# Reshaping a minibinder for a KAP family P-loop protein

The starting design is a helical minibinder of 65 residues, sitting with its second and third helices against a KAP family P-loop domain-containing protein from Bacteroidota, or possibly one domain of it. Every structure and binding outcome here is a computed prediction, and none comes from an assay.

Target sequence: MADFKETYKLKTNPFRLTPATNPAELVWAGFKEVKEKFEKRIERSIRIPNSTLVLNWGEYGSGKTHAARFFNKKDILQGLADKAGKAIPYSTVISLPKGKEPIYSIYISIIDKLNIEELRNTFSDIVADVNTYIDSIGSNLHIQSVLKAVFNSDIQHLDIKKYLYGNMNATDLKSLNAYGILRSLKDDTDYTSILAGLFSCLTYDKQKYSCVIIWIDEFEDIAVLNNSNIDKTNNFIREILDNVPNNLLLFLNLTQSALISVEDLGQYVYESVRSRIKERISFDFPNADIFKEYLRELISAFREGSDDNPYFPFEENVIDSLIQEQGSVSLRQFNESLSLLLEFSDMDNKCPINKQAFEEYKQDIIWHKD

Starting binder: MTNREFYLDVLRRILAGEITMREAGPLMNARIWETGDEELFEAWDDVEFDVRETGGLDVIRKVLS

Computed backbone of the complex, before any changes:
């Protein structure tokens, strides 16, 4: 019986064409130095009040999105928090929007992931302290009223969510007048003030969340914005860090060769933002040893049973030949080739996947970039 | 001026009260960005972490001793 798991000793095909969305399939393989940089940065943000901007950069398909999704996993963050003896971070991943209103779009991406009902349950024992804190954080009276309403169980959470989206009609808005909410949110200042206040409340005394982690993926898309929106985006990054000085960890994922050359970077990421970048984490193209370490660890994470060959179902000489013949490629391209090699071998009932199988399929699995 | 000389000068200025840790951050970040010096980055990151964690400048005195 030619069962995939029995034949290849793999739980499933481990070579994804897109970053995994299933948490069980979202594993970290190889790249130990990069992983340790993220762990250290996140652990330091958990332990001390010091808001930080980090730039993650490298080629398309180099693993930046994977890193964001992996370190957004609650079990990973809980492990880091437990090591530090602190509360878990509040973490979310968003993409830089391409549209006309970048600040509203960033704001909505964050608000959309906010579960107000769950938040109220989490903060239920300290709502009075949070309300007092809101009075002290220097926001205007309207923003203070909105922040208090987020935590106020007397107000339907769906009504507050509608307000935050800007979806309230005049009748619904009037129902919030008793709570000091007398107007709609109207501009980038309102959106930035709500986010800054929200992040400060979430991290109040590090009781419920030790810090807020925001990953802005696809940040190279700033290059397709008009000049006004580039200005607004840079201003937002500076302002949110200034207004949340203690407990915000902001990651920007930028593809260095997409739309932004090194020479052009200053046109899109202003000096006022660059001077706030604490750390740059590079996602370089792997060499042969790094590809092989990655592959061994990826296969081990998906291993069904055991085998003396850490590359099984592939013979090691096939891996060596693939790396040599593909040239300088991204991690995504390496995975695509291995995925196809595995799929073609499975269709033809080939195992182990030897040099003869590689030679048969190589024109279909290795793309030349000329 | 070497990256080491620059670093030690920033630390001396902090101890002398000529700049604050808040003012030193952008200076160090800019130098690290411009040069790509991983050793400078790690040294400063460790100092900044220690100062924030302890609330004092003893780590800086130790580095300069």
């Amino acid at each position: 019986m030619a069962d995939f798991k029995e034949t290849y000793k793999l739980k499933t095909n481990p070579f994804r064409l897109t970053p995994a969305t299933n948490p069980a399939e979202l594993v970290w393989a190889g790249f130990k130095e990069v992983k340790e940089k993220f762990e250290k940065r996140i652990e330091r943000s958990i332990r001390i009040p010091n808001s930080t901007l980090v730039l993650n950069w490298g080629e398309y398909g180099s693993g930046k999105t994977h890193a964001a999704r992996f370190f957004n996993k609650k079990d990973i963050l809980q492990g880091l928090a437990d090591k530090a003896g602190k509360a878990i971070p509040y973490s979310t991943v968003i993409s830089l929007p391409k549209g006309k209103e970048p600040i509203y779009s960033i704001y909505i991406s964050i608000i959309d992931k906010l579960n107000i009902e769950e938040l109220r349950n989490t903060f239920s024992d300290i709502v009075a302290d949070v309300n007092t804190y809101i009075d002290s954080i220097g926001s205007n009276l309207h923003i203070q009223s909105v922040l208090k309403a987020v935590f106020n169980s007397d107000i339907q959470h769906l009504d507050i969510k509608k307000y935050l989206y800007g979806n309230m009609n005049a009748t619904d808005l009037k129902s919030l007048n008793a709570y000091g909410i007398l107007r709609s949110l109207k501009d980038d200042t309102d959106y930035t003030s709500i986010l800054a206040g929200l992040f400060s409340c979430l991290t109040y005394d590090k009781q419920k969340y030790s810090c807020v982690i925001i990953w802005i993926d696809e940040f190279e898309d700033i290059a397709v914005l008009n000049n006004s929106n580039i200005d607004k985006t840079n201003n937002f990054i500076r302002e949110i860090l200034d207004n949340v000085p203690n407990n915000l960890l902001l990651f920007l994922n930028l593809t260095q060769s997409a739309l932004i050359s090194v020479e052009d970077l200053g046109q899109y990421v202003y000096e006022s933002v660059r001077s706030r970048i604490k750390e740059r984490i590079s996602f370089d193209f792997p060499n042969a040893d790094i590809f092989k370490e990655y592959l061994r660890e990826l296969i081990s994470a998906f291993r069904e049973g055991s085998d003396d060959n850490p590359y099984f179902p592939f013979e090691e000489n096939v891996i060596d030949s693939l790396i040599q013949e593909q040239g300088s490629v991204s991690l995504r391209q390496f995975n695509e080739s291995l995925s196809l090699l595995l799929e073609f071998s499975d269709m033809d009932n080939k195992c182990p996947i030897n040099k003869q199988a590689f030679e048969e399929y190589k024109q279909d699995i290795i793309w030349h970039k000329d | 001026m070497t990256n080491r000389e620059f670093y030690l000068d920033v630390l001396r200025r902090i101890l002398a009260g000529e700049i604050t840790m808040r003012e030193a951050g952008p200076l160090m970040n800019a130098r690290i960005w411009e040069t790509g010096d991983e050793e400078l980055f790690e040294a400063w990151d460790d100092v900044e972490f220690d100062v924030r964690e302890t609330g004092g400048l003893d780590v800086i005195r130790k580095v300069l001793s």

On helix 2, the binder's Trp33 nestles among the target's Leu55, Leu265, Arg274, Ile277 and Arg280. On helix 3, the binder's Asp45, Asp46 and Glu48 face a positively charged target patch made of Lys40, Arg41, Arg44 and Lys278. Farther along, the binder's Phe49, Arg52 and Glu53 gather around the target's Ile48.

## Round 1: F49E

The binder's Phe49 rests against the target's Arg44, Arg47 and Ile48. How does F49E alter the interaction?

The predicted interaction is greatly diminished, and Phe49 stays. The variant has no reliable placement on the target. Glutamate might seem a natural partner for arginines, but the site probably needs a ring to cover Ile48 and the arginines' hydrocarbon stems.

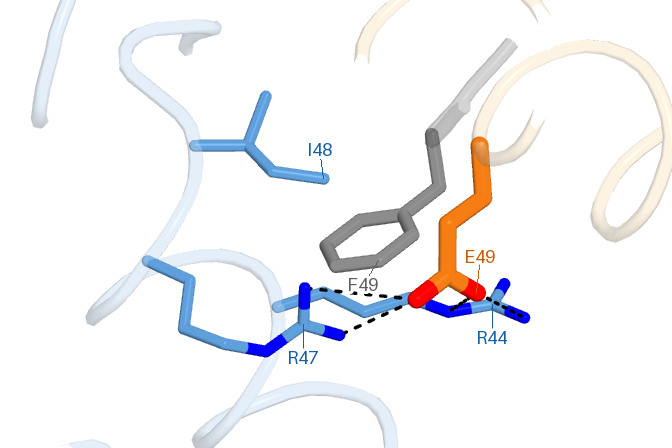
F49E beside Arg44, Arg47 and Ile48, with the old side chain gray, the new one orange and the target's residues blue. Dashes in these pictures mark polar contacts in a single prediction; the text follows the consensus of the predictions, so the two can differ.

## Round 2: A30S and F49Y

The binder's Ala30, on helix 2, has no lasting target contact, while Phe49 covers the patch just described. With A30S and F49Y, is binding better, worse or the same?

It is predicted to be better, and both substitutions carry forward. Ser30 hydrogen-bonds to the target's Glu271, and Tyr49 lies against its Arg44 and Ile48, although the binder's Glu53 loses a salt bridge to target Arg47. Adding hydroxyl groups while keeping the ring may help, but neither substitution can take sole credit.

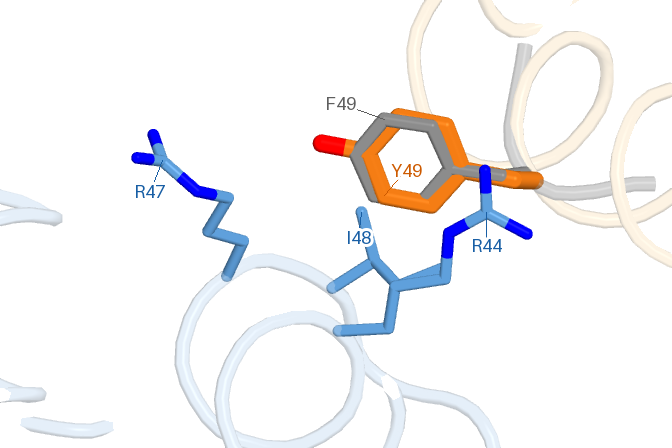
F49Y beside the target's Arg44, Arg47 and Ile48.

## Round 3: Y49D and R52N

The binder's Tyr49 meets target Arg44 and Ile48, while its Arg52 lies along target Ile48 and Asn50 and hydrogen-bonds to the Pro49 backbone. Do Y49D and R52N enhance binding?

No, predicted binding is sharply diminished, and neither is kept. No convincing bound arrangement emerges. Another acid at position 49 could be enough to explain this, though shortening residue 52 may contribute.

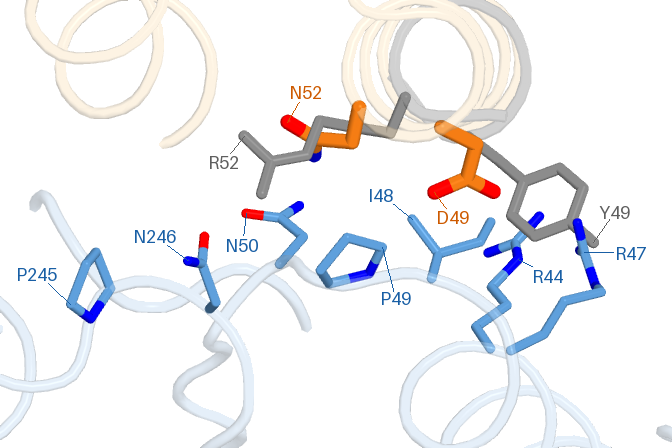
Y49D and R52N near the target's Arg44, Ile48, Pro49 and Asn50.

## Round 4: E53Y and K62E

The binder's Glu53 now only grazes target Ile48, and its Lys62, on helix 4, has no regular partner on the target. Do E53Y and K62E hurt binding?

No, they are predicted to help, and both join the best design so far. Tyr53 settles against Ile48, while Glu62 still finds no partner. Elsewhere, binder Arg22 and Phe41 pick up contacts with target Pro245 and Lys278 respectively, and binder Asp45 pairs with target Lys40. The ring plausibly covers Ile48 better, although Glu62 could contribute through long-range attraction.

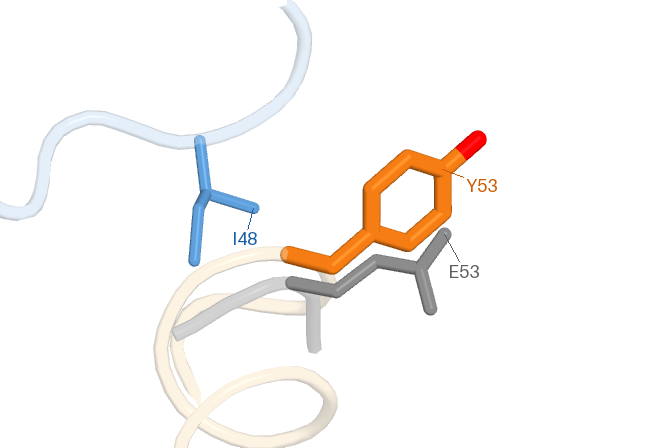
E53Y beside the target's Ile48.

## Round 5: R52Y

The binder's Arg52 leans on the target's Ile48 and Asn50. As far as binding goes, would we regret ordering R52Y?

No, modelled binding improves, so Tyr52 stays. It touches the same residues, and the binder's Arg22 gains hydrogen bonds to target Asn50 and the Pro49 backbone. A rigid, uncharged ring may fit this surface better while letting Arg22 settle nearby.

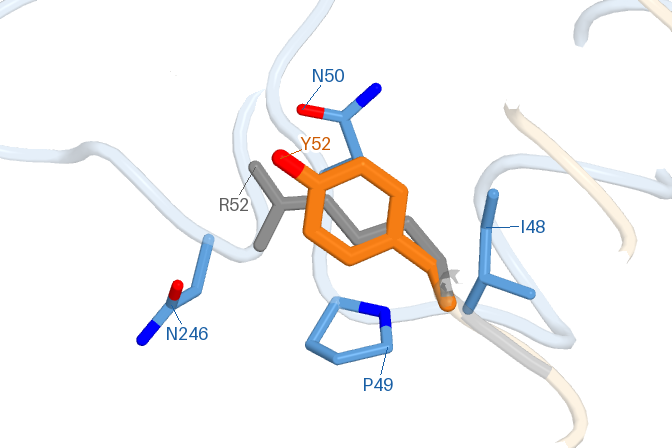
R52Y with the target's Ile48, Pro49, Asn50 and Asn246.

## Round 6: E48K and Y52L

The binder's Glu48 hydrogen-bonds to target Asn50 and forms a salt bridge with Lys278, while its Tyr52 covers target Ile48 and Asn50. What happens to binding with E48K and Y52L?

It is predicted to fall steeply, and both are dropped. The binder can no longer be placed with confidence. Lys48 would probably repel Lys278, and leucine lacks tyrosine's broad face, but these effects cannot be separated here.

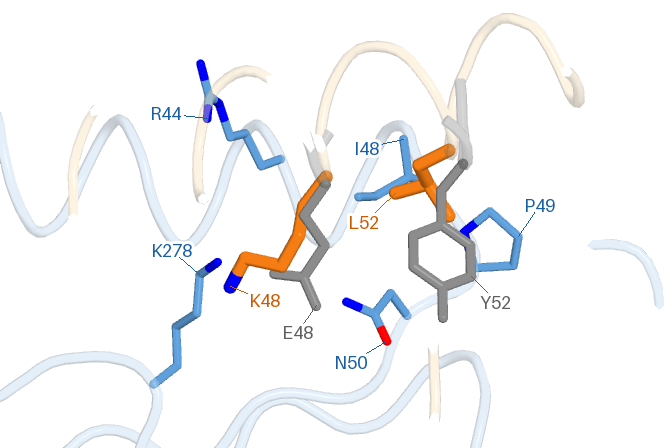
E48K and Y52L, laid onto the earlier design's pose, near the target's Ile48, Asn50 and Lys278.

## Round 7: G25Q and Y53R

The binder's Gly25, on helix 2, brushes target Ser275, and its Tyr53 rests on target Ile48. How do G25Q and Y53R alter the interaction?

They leave the computed interaction about the same, and neither is adopted. Gln25 hydrogen-bonds to target Asn50, Arg53 scarcely reaches Ile48, and binder Arg22 loses its bond to the target's Pro49 backbone. The gain and the losses may simply cancel.

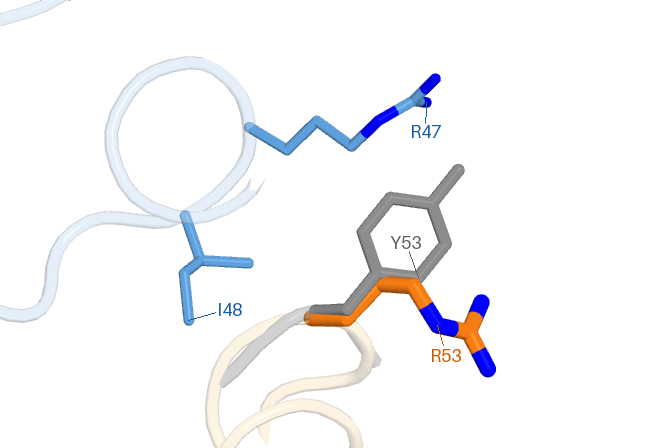
Y53R beside the target's Arg47 and Ile48.

## Round 8: R22L and N29Q

On helix 2, the binder's Arg22 hydrogen-bonds to the target's Asn50 and Asn246 and to the backbones of Pro49 and Pro245. Binder Asn29 bonds to the target's Ser275 backbone and touches Ile277. Is the variant with R22L and N29Q better than the best design so far, worse or the same?

It is predicted to be far worse and is set aside. Leu22 makes no lasting contact, Gln29 shifts to the backbones of target Ile277 and Lys278, and binder Ser30 regains a lapsed bond to target Glu271. Leucine's side chain cannot replace arginine's hydrogen bonds, a likely cost, though Gln29 may share the blame.

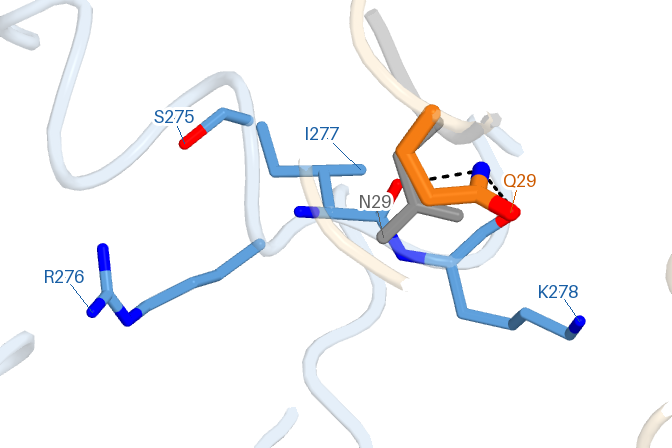
N29Q along the target's Ser275, Arg276, Ile277 and Lys278.

## Round 9: S30T and W44Q

In the best design so far, Ser30 only skims target Ser275, and Trp44, on helix 3, hardly meets target Lys278. Is binding enhanced by S30T and W44Q?

No, modelled binding is greatly diminished, and both are discarded. No dependable pose emerges, which such faint contacts do not explain. Trp44 might support the binder's own fold, but that is conjecture.

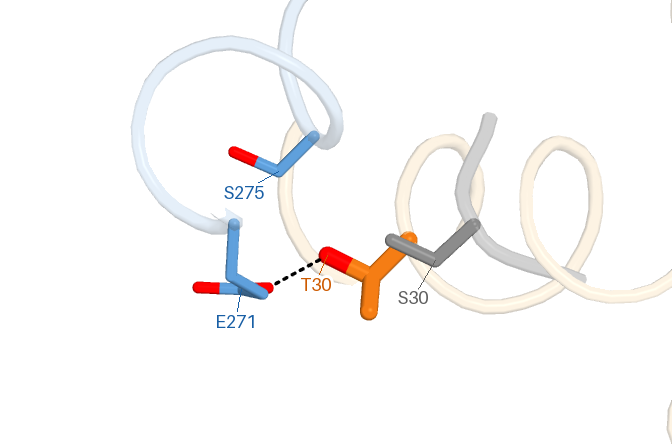
S30T near the target's Glu271 and Ser275.

## Round 10: N29F and F41Y

The binder's Asn29 holds the target's Ser275 backbone, and its Phe41, on helix 3, lies over target Lys278 and Glu279. Do N29F and F41Y hurt binding?

Yes, predicted binding suffers badly, so neither stays. Phe29 touches Lys278 but makes no backbone bond, and binder Asp45 stops pressing against that lysine. Hydrogen bonds from Tyr41 to Glu279 and from binder Ser30 to target Glu271 do not compensate. A ring may be too bulky at position 29, although Tyr41 could also be responsible.

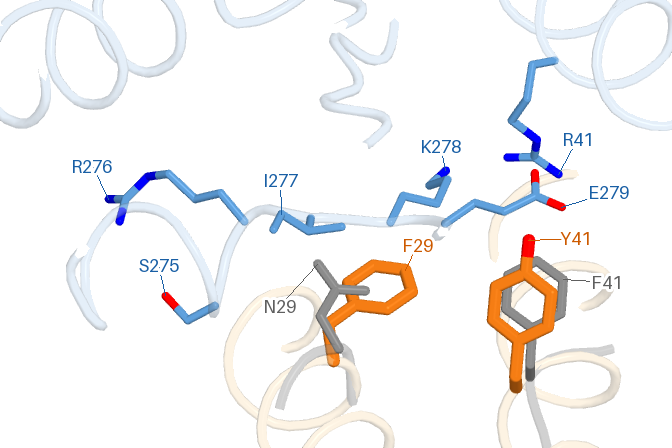
N29F and F41Y near the target's Ser275, Ile277, Lys278 and Glu279.

## Round 11: D45N

The binder's Asp45 forms salt bridges with the target's Lys40, Arg41, Arg44 and Lys278. Would we regret ordering D45N?

Probably, since computed binding gets far worse, and Asp45 remains. Asn45 hydrogen-bonds to Arg41 and keeps a backbone hydrogen bond with Arg44, but the salt bridges vanish. The binder's Trp33 also slips off target Leu55 and Leu265. Asparagine is nearly the same size as aspartate, which points to charge as the missing ingredient.

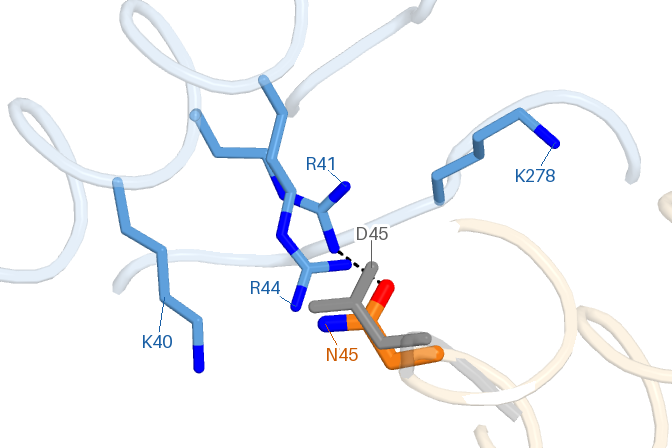
D45N among the target's Lys40, Arg41, Arg44 and Lys278.

## Round 12: N29R and E42N

The binder's Asn29 meets target Ser275 and Ile277, and its Glu42, on helix 3, forms a salt bridge with target Lys40. What happens to binding with N29R and E42N?

It is expected to drop a long way, and the pair is rejected. Arg29 keeps the Ser275 backbone bond and spreads over target Arg276, Ile277 and Lys278, while binder Pro26 leaves Ser275. Asn42 all but loses Lys40. A long, positive side chain may sit poorly beside basic residues, though this round does not isolate it.

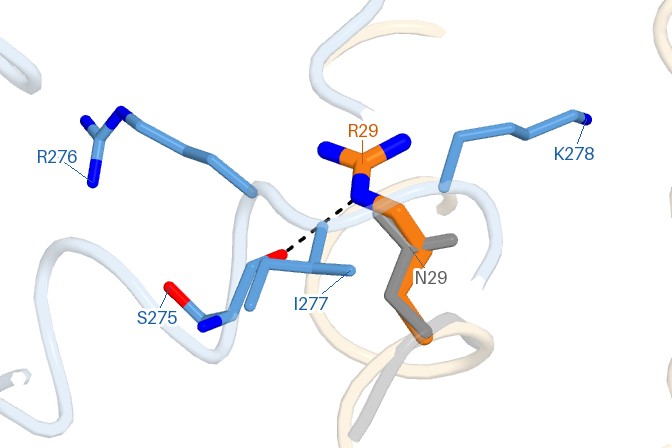
N29R along the target's Ser275, Arg276, Ile277 and Lys278.

## Round 13: E48D

The binder's Glu48 reaches both Asn50 and Lys278 on the target. How does E48D alter the interaction?

The predicted interaction is diminished, so Glu48 is retained. Asp48 keeps the salt bridge with Lys278 but loses the hydrogen bond to Asn50. Among other shifts, binder Arg22 lets go of the target's Pro49 backbone. With the charge unchanged, glutamate's extra reach seems to matter.

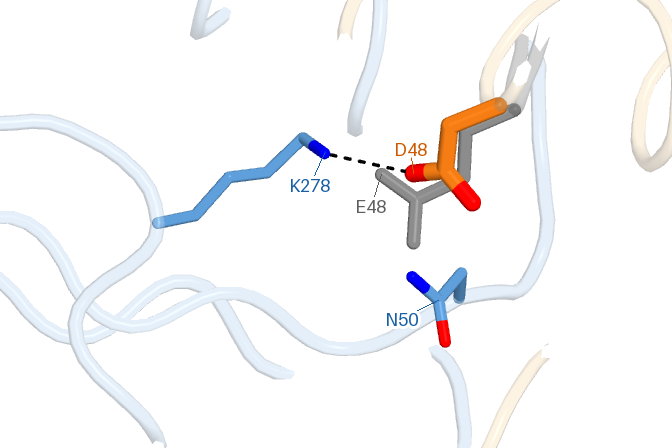
E48D with the target's Asn50 and Lys278.

## Round 14: E42M

The binder's Glu42 pairs with the target's Lys40. With E42M, is binding better, worse or the same?

It is predicted to be about the same, and Glu42 is left in place. Met42 has no persistent target contact, so this salt bridge appears dispensable, perhaps because binder Asp45 also engages Lys40. That makes N29R the likelier culprit in round 12.

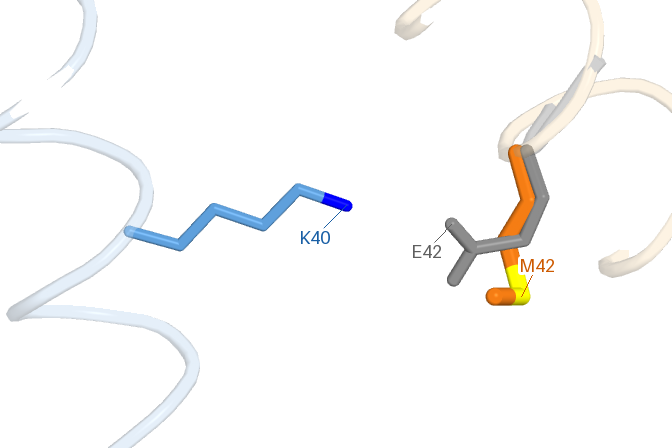
E42M near the target's Lys40.

## Round 15: D45A

The binder's Asp45 pairs its charge with the target's Lys40, Arg41, Arg44 and Lys278. Does D45A enhance binding?

No, predicted binding is severely diminished, and aspartate stays. The variant finds no trustworthy position on the target. Alanine offers neither charge nor side-chain hydrogen bonds, which, together with D45N, suggests that this acid anchors the interface.

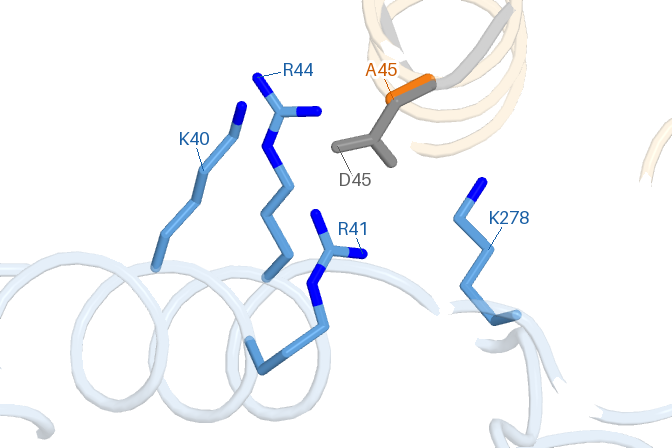
D45A, laid onto the earlier design's pose, among the target's Lys40, Arg41, Arg44 and Lys278.

## What this target asks of a binder

The best design overall comes from round 5 and carries A30S, F49Y, R52Y, E53Y and K62E. It is predicted to bind far better than the starting design, with a confidently modelled interface.

Final binder: MTNREFYLDVLRRILAGEITMREAGPLMNSRIWETGDEELFEAWDDVEYDVYYTGGLDVIREVLS

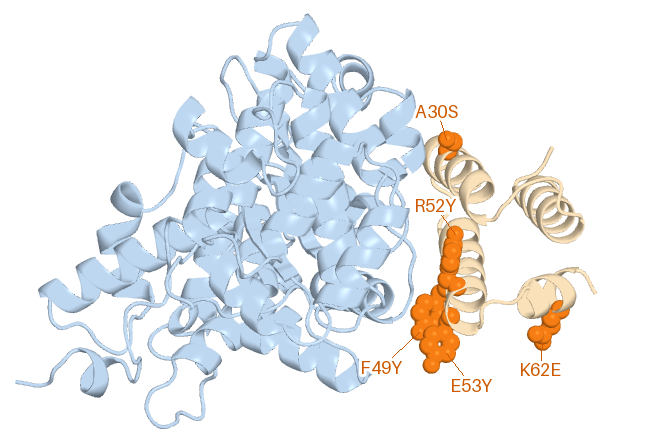
The whole final complex, with the target pale blue, the binder pale orange and side chains that differ from the start as orange spheres.

On the binder's helix 3, the predictions favor acids facing the target's basic patch: aspartate at 45 and the longer glutamate at 48, with position 42 more forgiving. They also favor aromatic rings at binder positions 49, 52 and 53, around the target's Ile48, although only Tyr52 shows its benefit as a lone substitution.

On helix 2, they favor keeping Arg22 and the compact Asn29 for hydrogen bonds to the target's backbone, on evidence from paired substitutions. The binder's Trp33 and Phe41 supply further aromatic packing, though Trp33 is never varied and Phe41 never varied alone.

The predictions argue against neutralizing Asp45, shortening Glu48 or putting an acid at 49. More tentatively, they discourage a positive charge at 48, larger residues at 29, and changing Ser30 and Trp44 together.